Designing a minibinder against archaeal ribosomal protein uL14

How can a small protein cover a surface where oily side chains lie among positive charges? That is the problem at this site on uL14, a protein of the archaeal large ribosomal subunit. Its strands present leucine, isoleucine, valine and tyrosine beside lysines, and the neighboring loops add arginines. The binder is a helical protein of 89 residues.

Target sequence: MKALSIKQGRGLTRLSMCTCADNSGAKEVYIISVFGHRTRKRMSPKAGIGDLVNVVVKKGKPEMRKKIERAVIIRSRMGLRRANGLTVKFEDNAVVLVDDKGVPKATEIKGYVAKEVGERFPKILGLAAQIV

Starting binder sequence: SAEYRRQMAVIALRRGLESYSAEMLEEAEKIYGEEAVKAARKELVAEYMRRIRNGDIILTREDKAMILHLAKNVSDEEFEELLELIENQ

The two are predicted to dock like this:
Amino acid sequence: MKALSIKQGRGLTRLSMCTCADNSGAKEVYIISVFGHRTRKRMSPKAGIGDLVNVVVKKGKPEMRKKIERAVIIRSRMGLRRANGLTVKFEDNAVVLVDDKGVPKATEIKGYVAKEVGERFPKILGLAAQIV
Amino acid sequence: SAEYRRQMAVIALRRGLESYSAEMLEEAEKIYGEEAVKAARKELVAEYMRRIRNGDIILTREDKAMILHLAKNVSDEEFEELLELIENQ
Repeated sequence: MKALSIKQGRGLTRLSMCTCADNSGAKEVYIISVFGHRTRKRMSPKAGIGDLVNVVVKKGKPEMRKKIERAVIIRSRMGLRRANGLTVKFEDNAVVLVDDKGVPKATEIKGYVAKEVGERFPKILGLAAQIV
Repeated sequence: SAEYRRQMAVIALRRGLESYSAEMLEEAEKIYGEEAVKAARKELVAEYMRRIRNGDIILTREDKAMILHLAKNVSDEEFEELLELIENQ
């Protein structure tokens, strides 16, 4: 997974709860694992904006509950620091569900998406109505 | 046989849990087949739920996440019960 152009805040861990910002039918998810951090054993991986994670759906449509899905973090309270020194922080922690290839499963994304998500997942930005 | 594949899937999944490796859990499905792994996951989830109810095991946050990784094939009722057990421990 290629490096982002910014310094992401990595504050989300296993069992962190996030909202699902897309129209897939999932509403709330737990993070189960984080891709791309093959750390040594017993280290707890952390994730931030633009990271790919596995999630389990806790709340949503009945057909979505219990499903384990891949997701990309599009907002976080810890946020990110841009090259000009400005910090962008969000009011929530939010994800979008994706398939094996990082393509969004849904057709719409609610709320803001950090623009740096597009560096790794350009198709997610194509669905975003609001980019910051 | 189907019984043998299920038994081997249980062993592989236990190793993945002990190693905190989501990759090992996912690889077991490729090795032993979807049906055997589905049955093995249900068996392990039921085992952990019994142990939690009986007070026989105390789980770390990481253990809880790995057990939830196994639970995609259980019933809605069983999944909600699992969530309640791990949240209250």

All structures and outcomes here are computed rather than measured, with each effect judged by comparing predicted interfaces. Every variant is built from and compared with the template, meaning the best design so far.

1. Binder Glu87, in helix 5, hydrogen-bonds to target Tyr30 and forms a salt bridge with target Lys58. Is Glu87Leu likely to strengthen binding? Result: No, it is predicted to weaken it, and the template stays. The variant cannot be placed reliably on the target. Leucine can make neither polar interaction, which probably accounts for the loss.

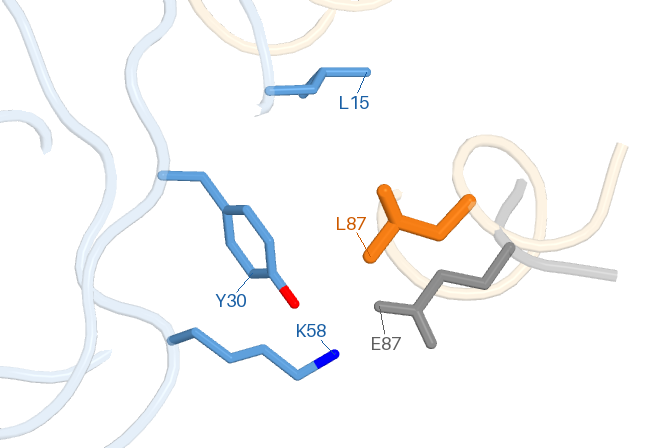
Glu87Leu beside target Leu15, Tyr30 and Lys58, with the old side chain in gray, the new one in orange and target residues in blue. Throughout, dashed lines are the polar contacts of just the one model drawn; the text goes by what most predictions agree on, which may be fewer bonds.

2. Binder Glu62, in helix 4, rests against target Arg14 and hydrogen-bonds to target Ser44. With Glu62Val, would the binder be expected to hold on more firmly? Result: No, less firmly, so Glu62 stays. No dependable arrangement of the complex emerges. Valine presumably suffers from lacking both a hydrogen-bonding side chain and a charge to complement the arginine.

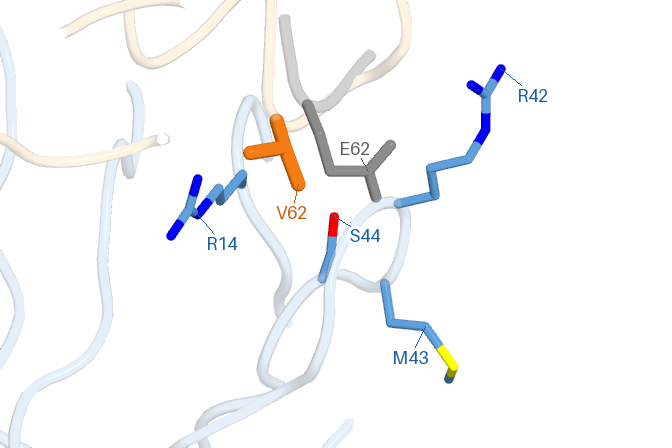
Glu62Val with target Arg14, Arg42, Met43 and Ser44.

3. Binder Leu83, in helix 5, lies against target Tyr30. Would Leu83Phe give you a better predicted binder than you have now? Result: No, a worse one, and Leu83 is kept. The variant's position on the target is uncertain, so its contacts cannot be read. The rigid ring may be too bulky for the space that leucine occupies.

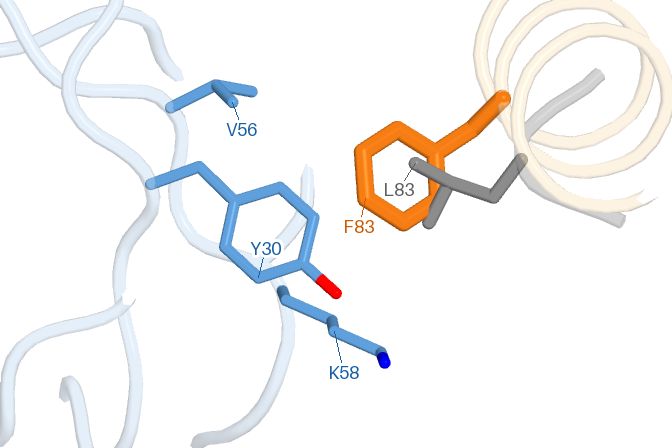
Leu83Phe with target Tyr30, Val56 and Lys58.

4. Binder Arg61, in helix 4, hydrogen-bonds to the backbone of target Arg14 and touches target Leu15. Binder Val74, in a loop, makes a backbone hydrogen bond to target Lys66. Are Arg61Glu and Val74Leu together likely to strengthen binding? Result: No, the prediction is weaker binding, and neither is kept. The modelled complex is too uncertain to interpret. Losing arginine's hydrogen-bond donors is a plausible cause, but either replacement could be responsible.

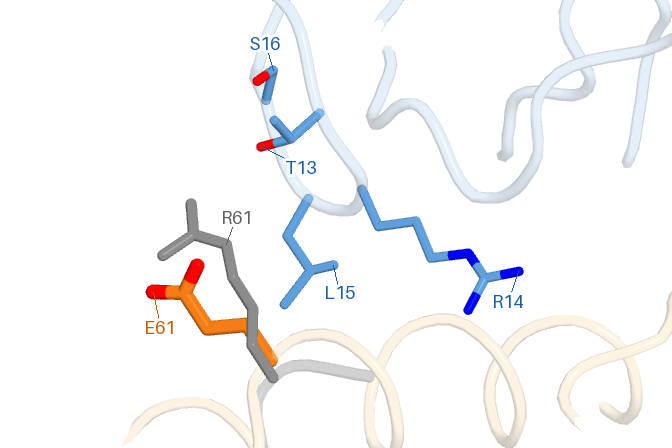
Arg61Glu with target Thr13, Arg14, Leu15 and Ser16.

5. Binder Ala22, in helix 2, only grazes target Ser33, while binder Lys72, in a loop, leans on target Ile68. With Ala22Ser and Lys72Glu, would the modelled hold be firmer? Result: Yes, far firmer, and this variant becomes the template. Ser22 still only grazes Ser33, whereas Glu72 lies against target Lys67 and forms a salt bridge with it. Binder Ala65 loses contact with target Leu15. Reversing a positive charge beside a target lysine is an appealing explanation, though the two replacements are not tested separately.

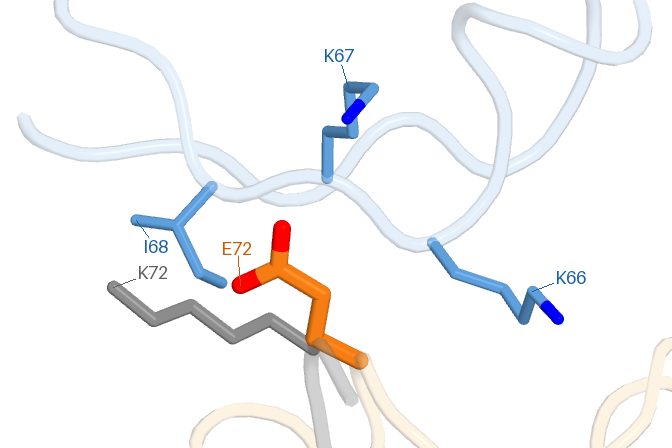
Lys72Glu with target Lys66, Lys67 and Ile68.

6. In this template, binder Glu62 touches target Arg14, forms a salt bridge with it and hydrogen-bonds to target Ser44. Would Glu62Lys give you a better predicted binder? Result: No, a worse one, so the template stands. Lysine still touches Arg14 but brings a positive charge close to it. Repulsion probably contributes, and since valine also fares worse here, the position appears to favor an acid.

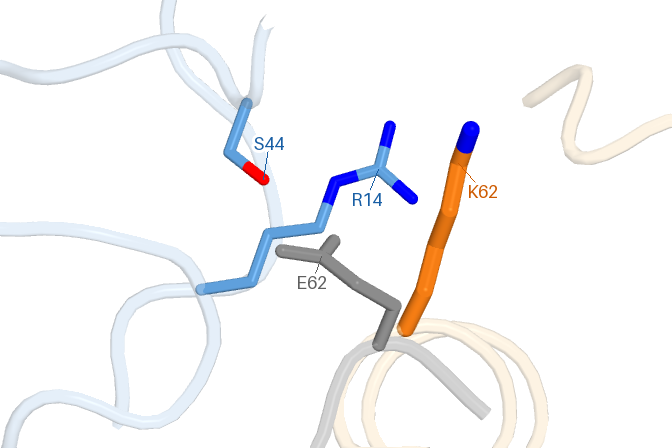
Glu62Lys with target Arg14 and Ser44.

7. Binder Ser22 brushes target Ser33, and binder Leu68, in helix 4, sits against target Val56. Are Ser22His and Leu68Val likely to strengthen binding? Result: No, they are predicted to weaken it greatly, and both are dropped. His22 touches target Ile32 and Ser33 and hydrogen-bonds to the Ile32 backbone. Val68 still meets Val56, and binder Ala65 regains target Leu15. These contacts do not explain the decline.

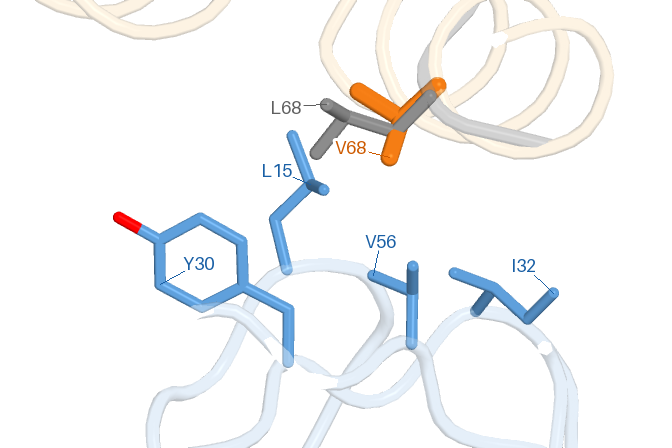
Leu68Val with target Leu15, Tyr30, Ile32 and Val56.

8. Binder Glu80, in helix 5, makes only glancing contact with target Arg65. With Glu80Asp, would the binder be expected to hold on more firmly? Result: Yes, more firmly, and Asp80 joins the template. It forms a salt bridge with Arg65, and binder Phe79 now touches that arginine too. The charge is unchanged, so the shorter side chain probably helps by placing it better.

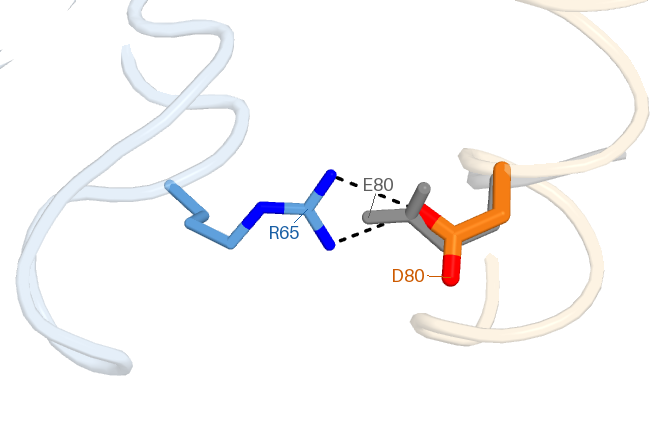
Glu80Asp with target Arg65.

9. Binder Ala71, in helix 4, scarcely reaches target Lys66. Would Ala71Val give you a better predicted binder? Result: Yes, a better one, and Val71 is carried forward. Valine settles against Lys66, and binder Arg61 gains packing against target Arg14. Lysine has a long hydrocarbon stem beneath its charged tip, which a somewhat larger nonpolar neighbor may cover more fully.

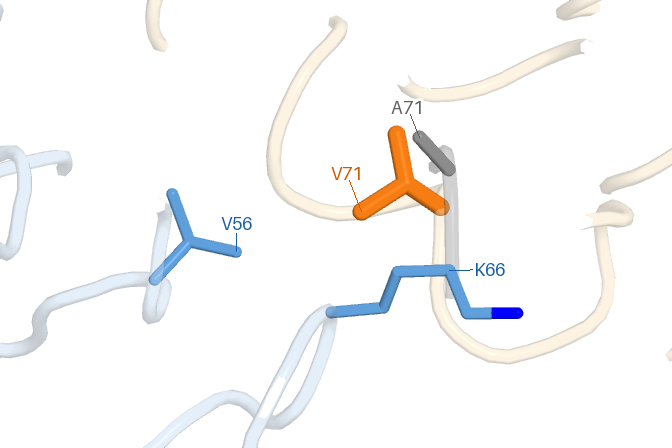
Ala71Val with target Val56 and Lys66.

10. Binder Phe79, in helix 5, nestles among target Lys58, Arg65 and Lys66. Is Phe79Trp likely to strengthen binding? Result: No, predicted binding is much weaker, and Phe79 stays. Tryptophan touches target Val56 and Lys66 but gives up Lys58 and Arg65. Elsewhere, binder Glu23 gains packing and a salt bridge with target Arg38. The larger ring probably fits poorly among the long side chains that surround phenylalanine.

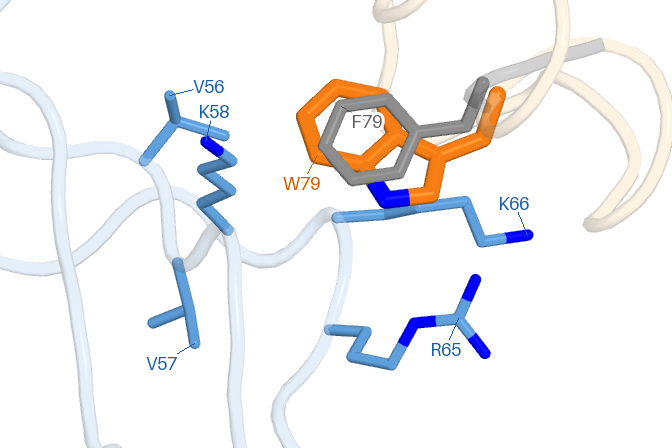
Phe79Trp with target Val56, Val57, Lys58, Arg65 and Lys66.

11. In the current template, binder Glu26, in helix 2, has no consistent target partner, and binder Leu83 rests on target Lys58. With Glu26Ala and Leu83Ile, would the modelled hold be firmer? Result: No, about as firm as before, so the template is unchanged. Ala26 likewise finds no lasting partner, Ile83 touches target Tyr30 as well as Lys58, and binder Glu62 loses packing against target Ser44. Both replacements may be harmless, or their effects may cancel.

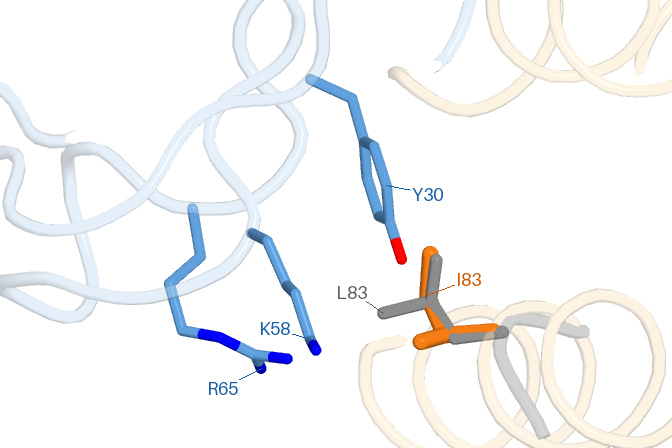
Leu83Ile with target Tyr30, Lys58 and Arg65.

12. Binder Leu68 now spans target Tyr30, Ile32 and Val56. Would Leu68Val alone give you a better predicted binder? Result: No, a far worse one, and Leu68 remains. Valine keeps Ile32 and Val56 but loses Tyr30, while binder Phe79 picks up Val56. Leucine's reach probably matters on this nonpolar patch, and valine is also less at home in a helix. This replacement could be enough to explain variant 7, although the template differs.

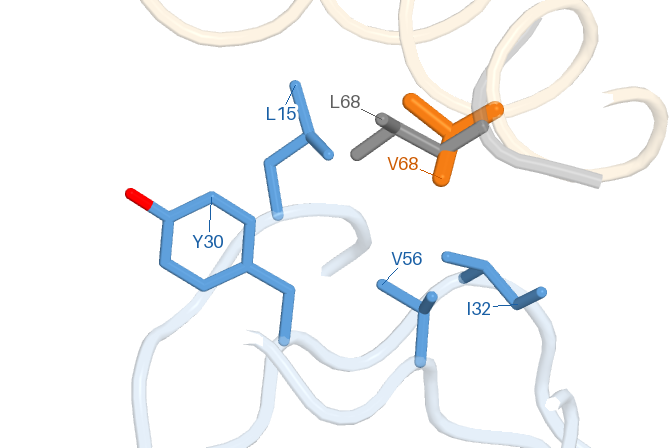
Leu68Val with target Leu15, Tyr30, Ile32 and Val56.

13. Binder His69, in helix 4, contacts target Ile32, and binder Leu83 contacts target Lys58. Are His69Phe and Leu83Ser likely to strengthen binding? Result: No, computed binding falls sharply, and neither is kept. Phe69 spreads across target Ile32, Ser33, Asn54 and Ile68, while Ser83 leaves Lys58 and merely skims target Tyr30. Binder Tyr20 loses its backbone hydrogen bond to target Arg14, and binder Glu62 its packing against target Ser44. The losses may outweigh the ring's added contacts, but neither replacement can be singled out.

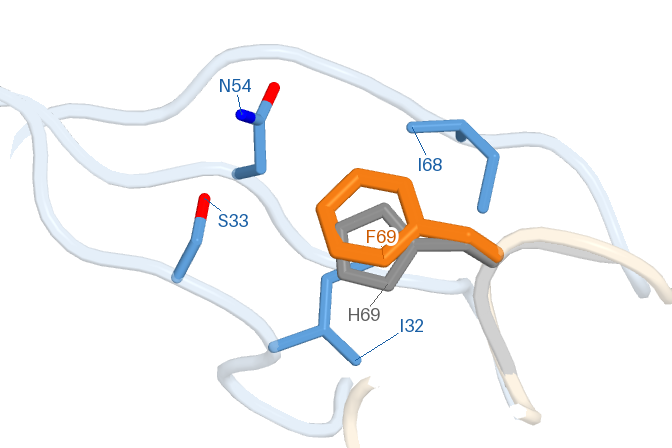
His69Phe with target Ile32, Ser33, Asn54 and Ile68.

14. Binder Val71 lies against target Lys66. With Val71Glu, would the binder be expected to hold on more firmly? Result: No, far less firmly, so Val71 stays. No trustworthy placement is found. An acid beside a lysine sounds attractive, but Lys66 already pairs with binder Asp76 in the template. Position 71 seems to call for nonpolar packing, which also fits valine's advantage over alanine.

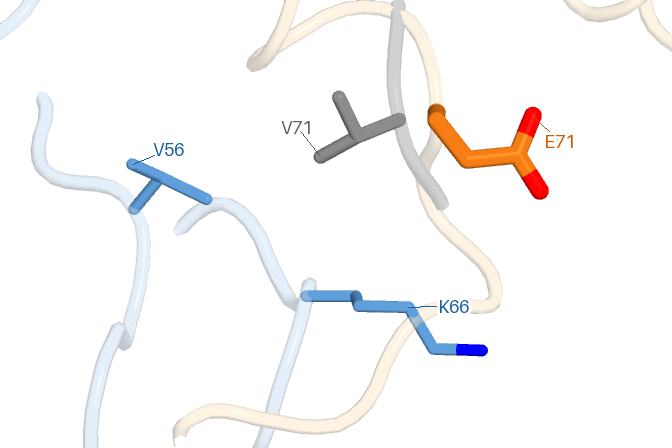
Val71Glu, overlaid on the template's pose, with target Val56 and Lys66.

15. Binder Arg61 now hydrogen-bonds to target Thr13 and touches target Arg14 and Leu15, while binder Glu87 keeps its polar links to target Tyr30 and Lys58. Would Arg61Tyr with Glu87Tyr give you a better predicted binder? Result: No, a far worse one, and the template stands. Tyr61 touches only Leu15, and Tyr87 only Tyr30. Binder Leu68 loses Tyr30, while binder Phe79 gains target Val56. The lost hydrogen bonds and salt bridge probably matter, though each replacement's share is unknown.

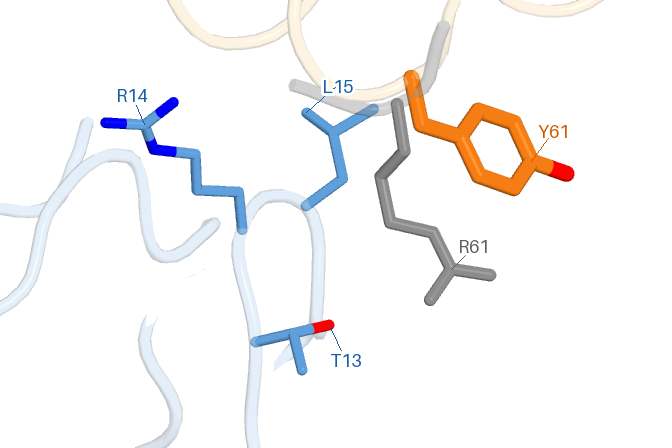
Arg61Tyr with target Thr13, Arg14 and Leu15.

16. Binder Leu83 sits against target Lys58. Is Leu83Ile on its own likely to strengthen binding? Result: No, it is predicted to be neutral, and leucine stays. Isoleucine touches both Lys58 and target Tyr30, and binder Glu87 adds packing against Tyr30. Taken with the other variants here, this suggests that a medium-sized aliphatic side chain suffices, however it branches.

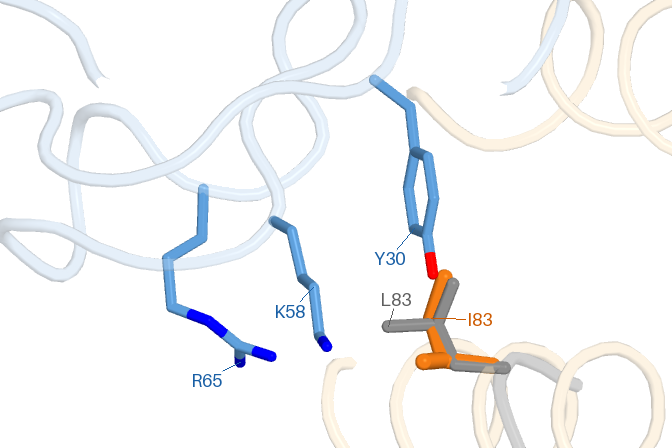
Leu83Ile with target Tyr30, Lys58 and Arg65.

17. Binder Val74 hydrogen-bonds through its backbone to target Lys66. With Val74Asp, would the modelled hold be firmer? Result: No, far weaker, and Val74 is kept. The binder takes up no convincing position on the target. Aspartate has the same backbone groups, so that bond alone does not explain the outcome. A charged side chain may disturb the loop shape that presents it.

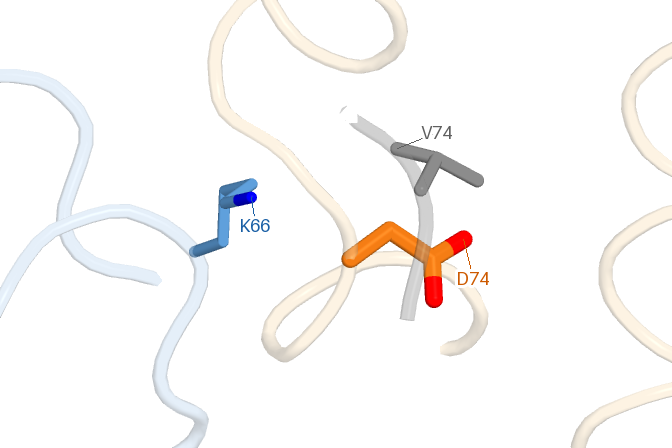
Val74Asp, overlaid on the template's pose, with target Lys66.

18. Binder Asp80 forms a salt bridge with target Arg65. Would Asp80Trp give you a better predicted binder? Result: No, a worse one, so Asp80 remains. Tryptophan lies against target Lys58, and the bridge disappears. Binder Phe79 trades Arg65 for target Val56, while binder Glu62 and Leu68 lose packing against target Ser44 and Tyr30, respectively. Bulk seems a poor substitute for a well-placed charge.

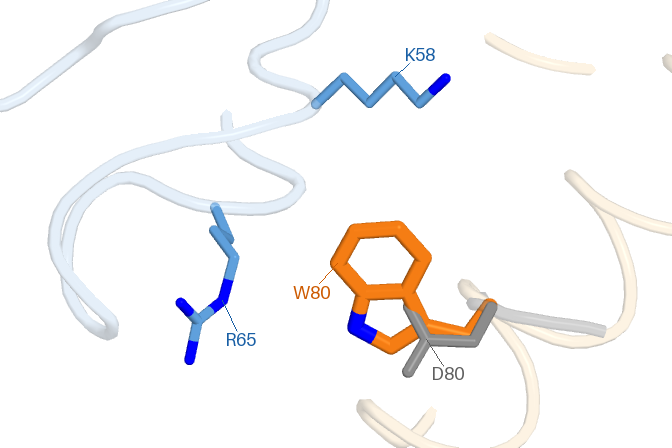
Asp80Trp with target Lys58 and Arg65.

The best design overall is variant 9, which carries Ala22Ser, Ala71Val, Lys72Glu and Glu80Asp. It is predicted to bind far better than the starting design, and its interface is modelled with confidence.

Final binder sequence: SAEYRRQMAVIALRRGLESYSSEMLEEAEKIYGEEAVKAARKELVAEYMRRIRNGDIILTREDKAMILHLVENVSDEEFDELLELIENQ

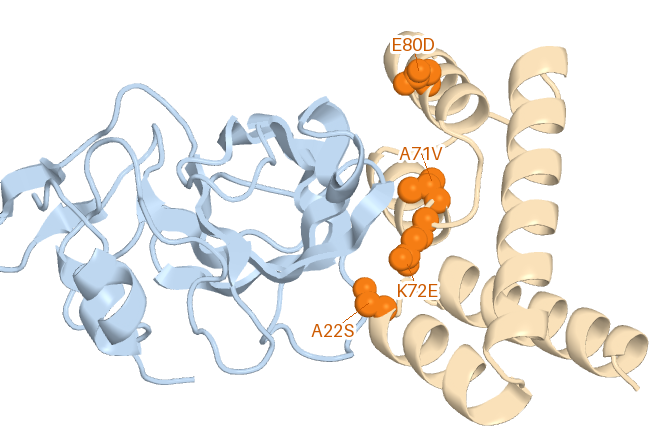
The whole final complex, with the target in pale blue, the binder in pale orange and the side chains that differ from the start as orange spheres.

What, then, does this target want? The predictions favor a nonpolar center built on binder helices 4 and 5. Leu68 reaches across target Tyr30, Ile32 and Val56, while Val71, Phe79 and a leucine or isoleucine at position 83 lie against the target's long basic side chains.

Around that center they favor well-placed acids. Binder Glu72 pairs with target Lys67, Asp76 with target Lys66, Asp80 with target Arg65 and Glu87 with target Lys58, while Glu62 sits by target Arg14 and hydrogen-bonds to target Ser44. Binder Arg61 and the backbones of Tyr20 and Val74 supply further hydrogen bonds.

The predictions disfavor removing the binder's acids at positions 62, 80 and 87, adding acids at 71 or 74, shortening Leu68, or enlarging Phe79 or Leu83. On this basic surface, they reward a negative charge where it can reach a partner and a nonpolar side chain where its size fits.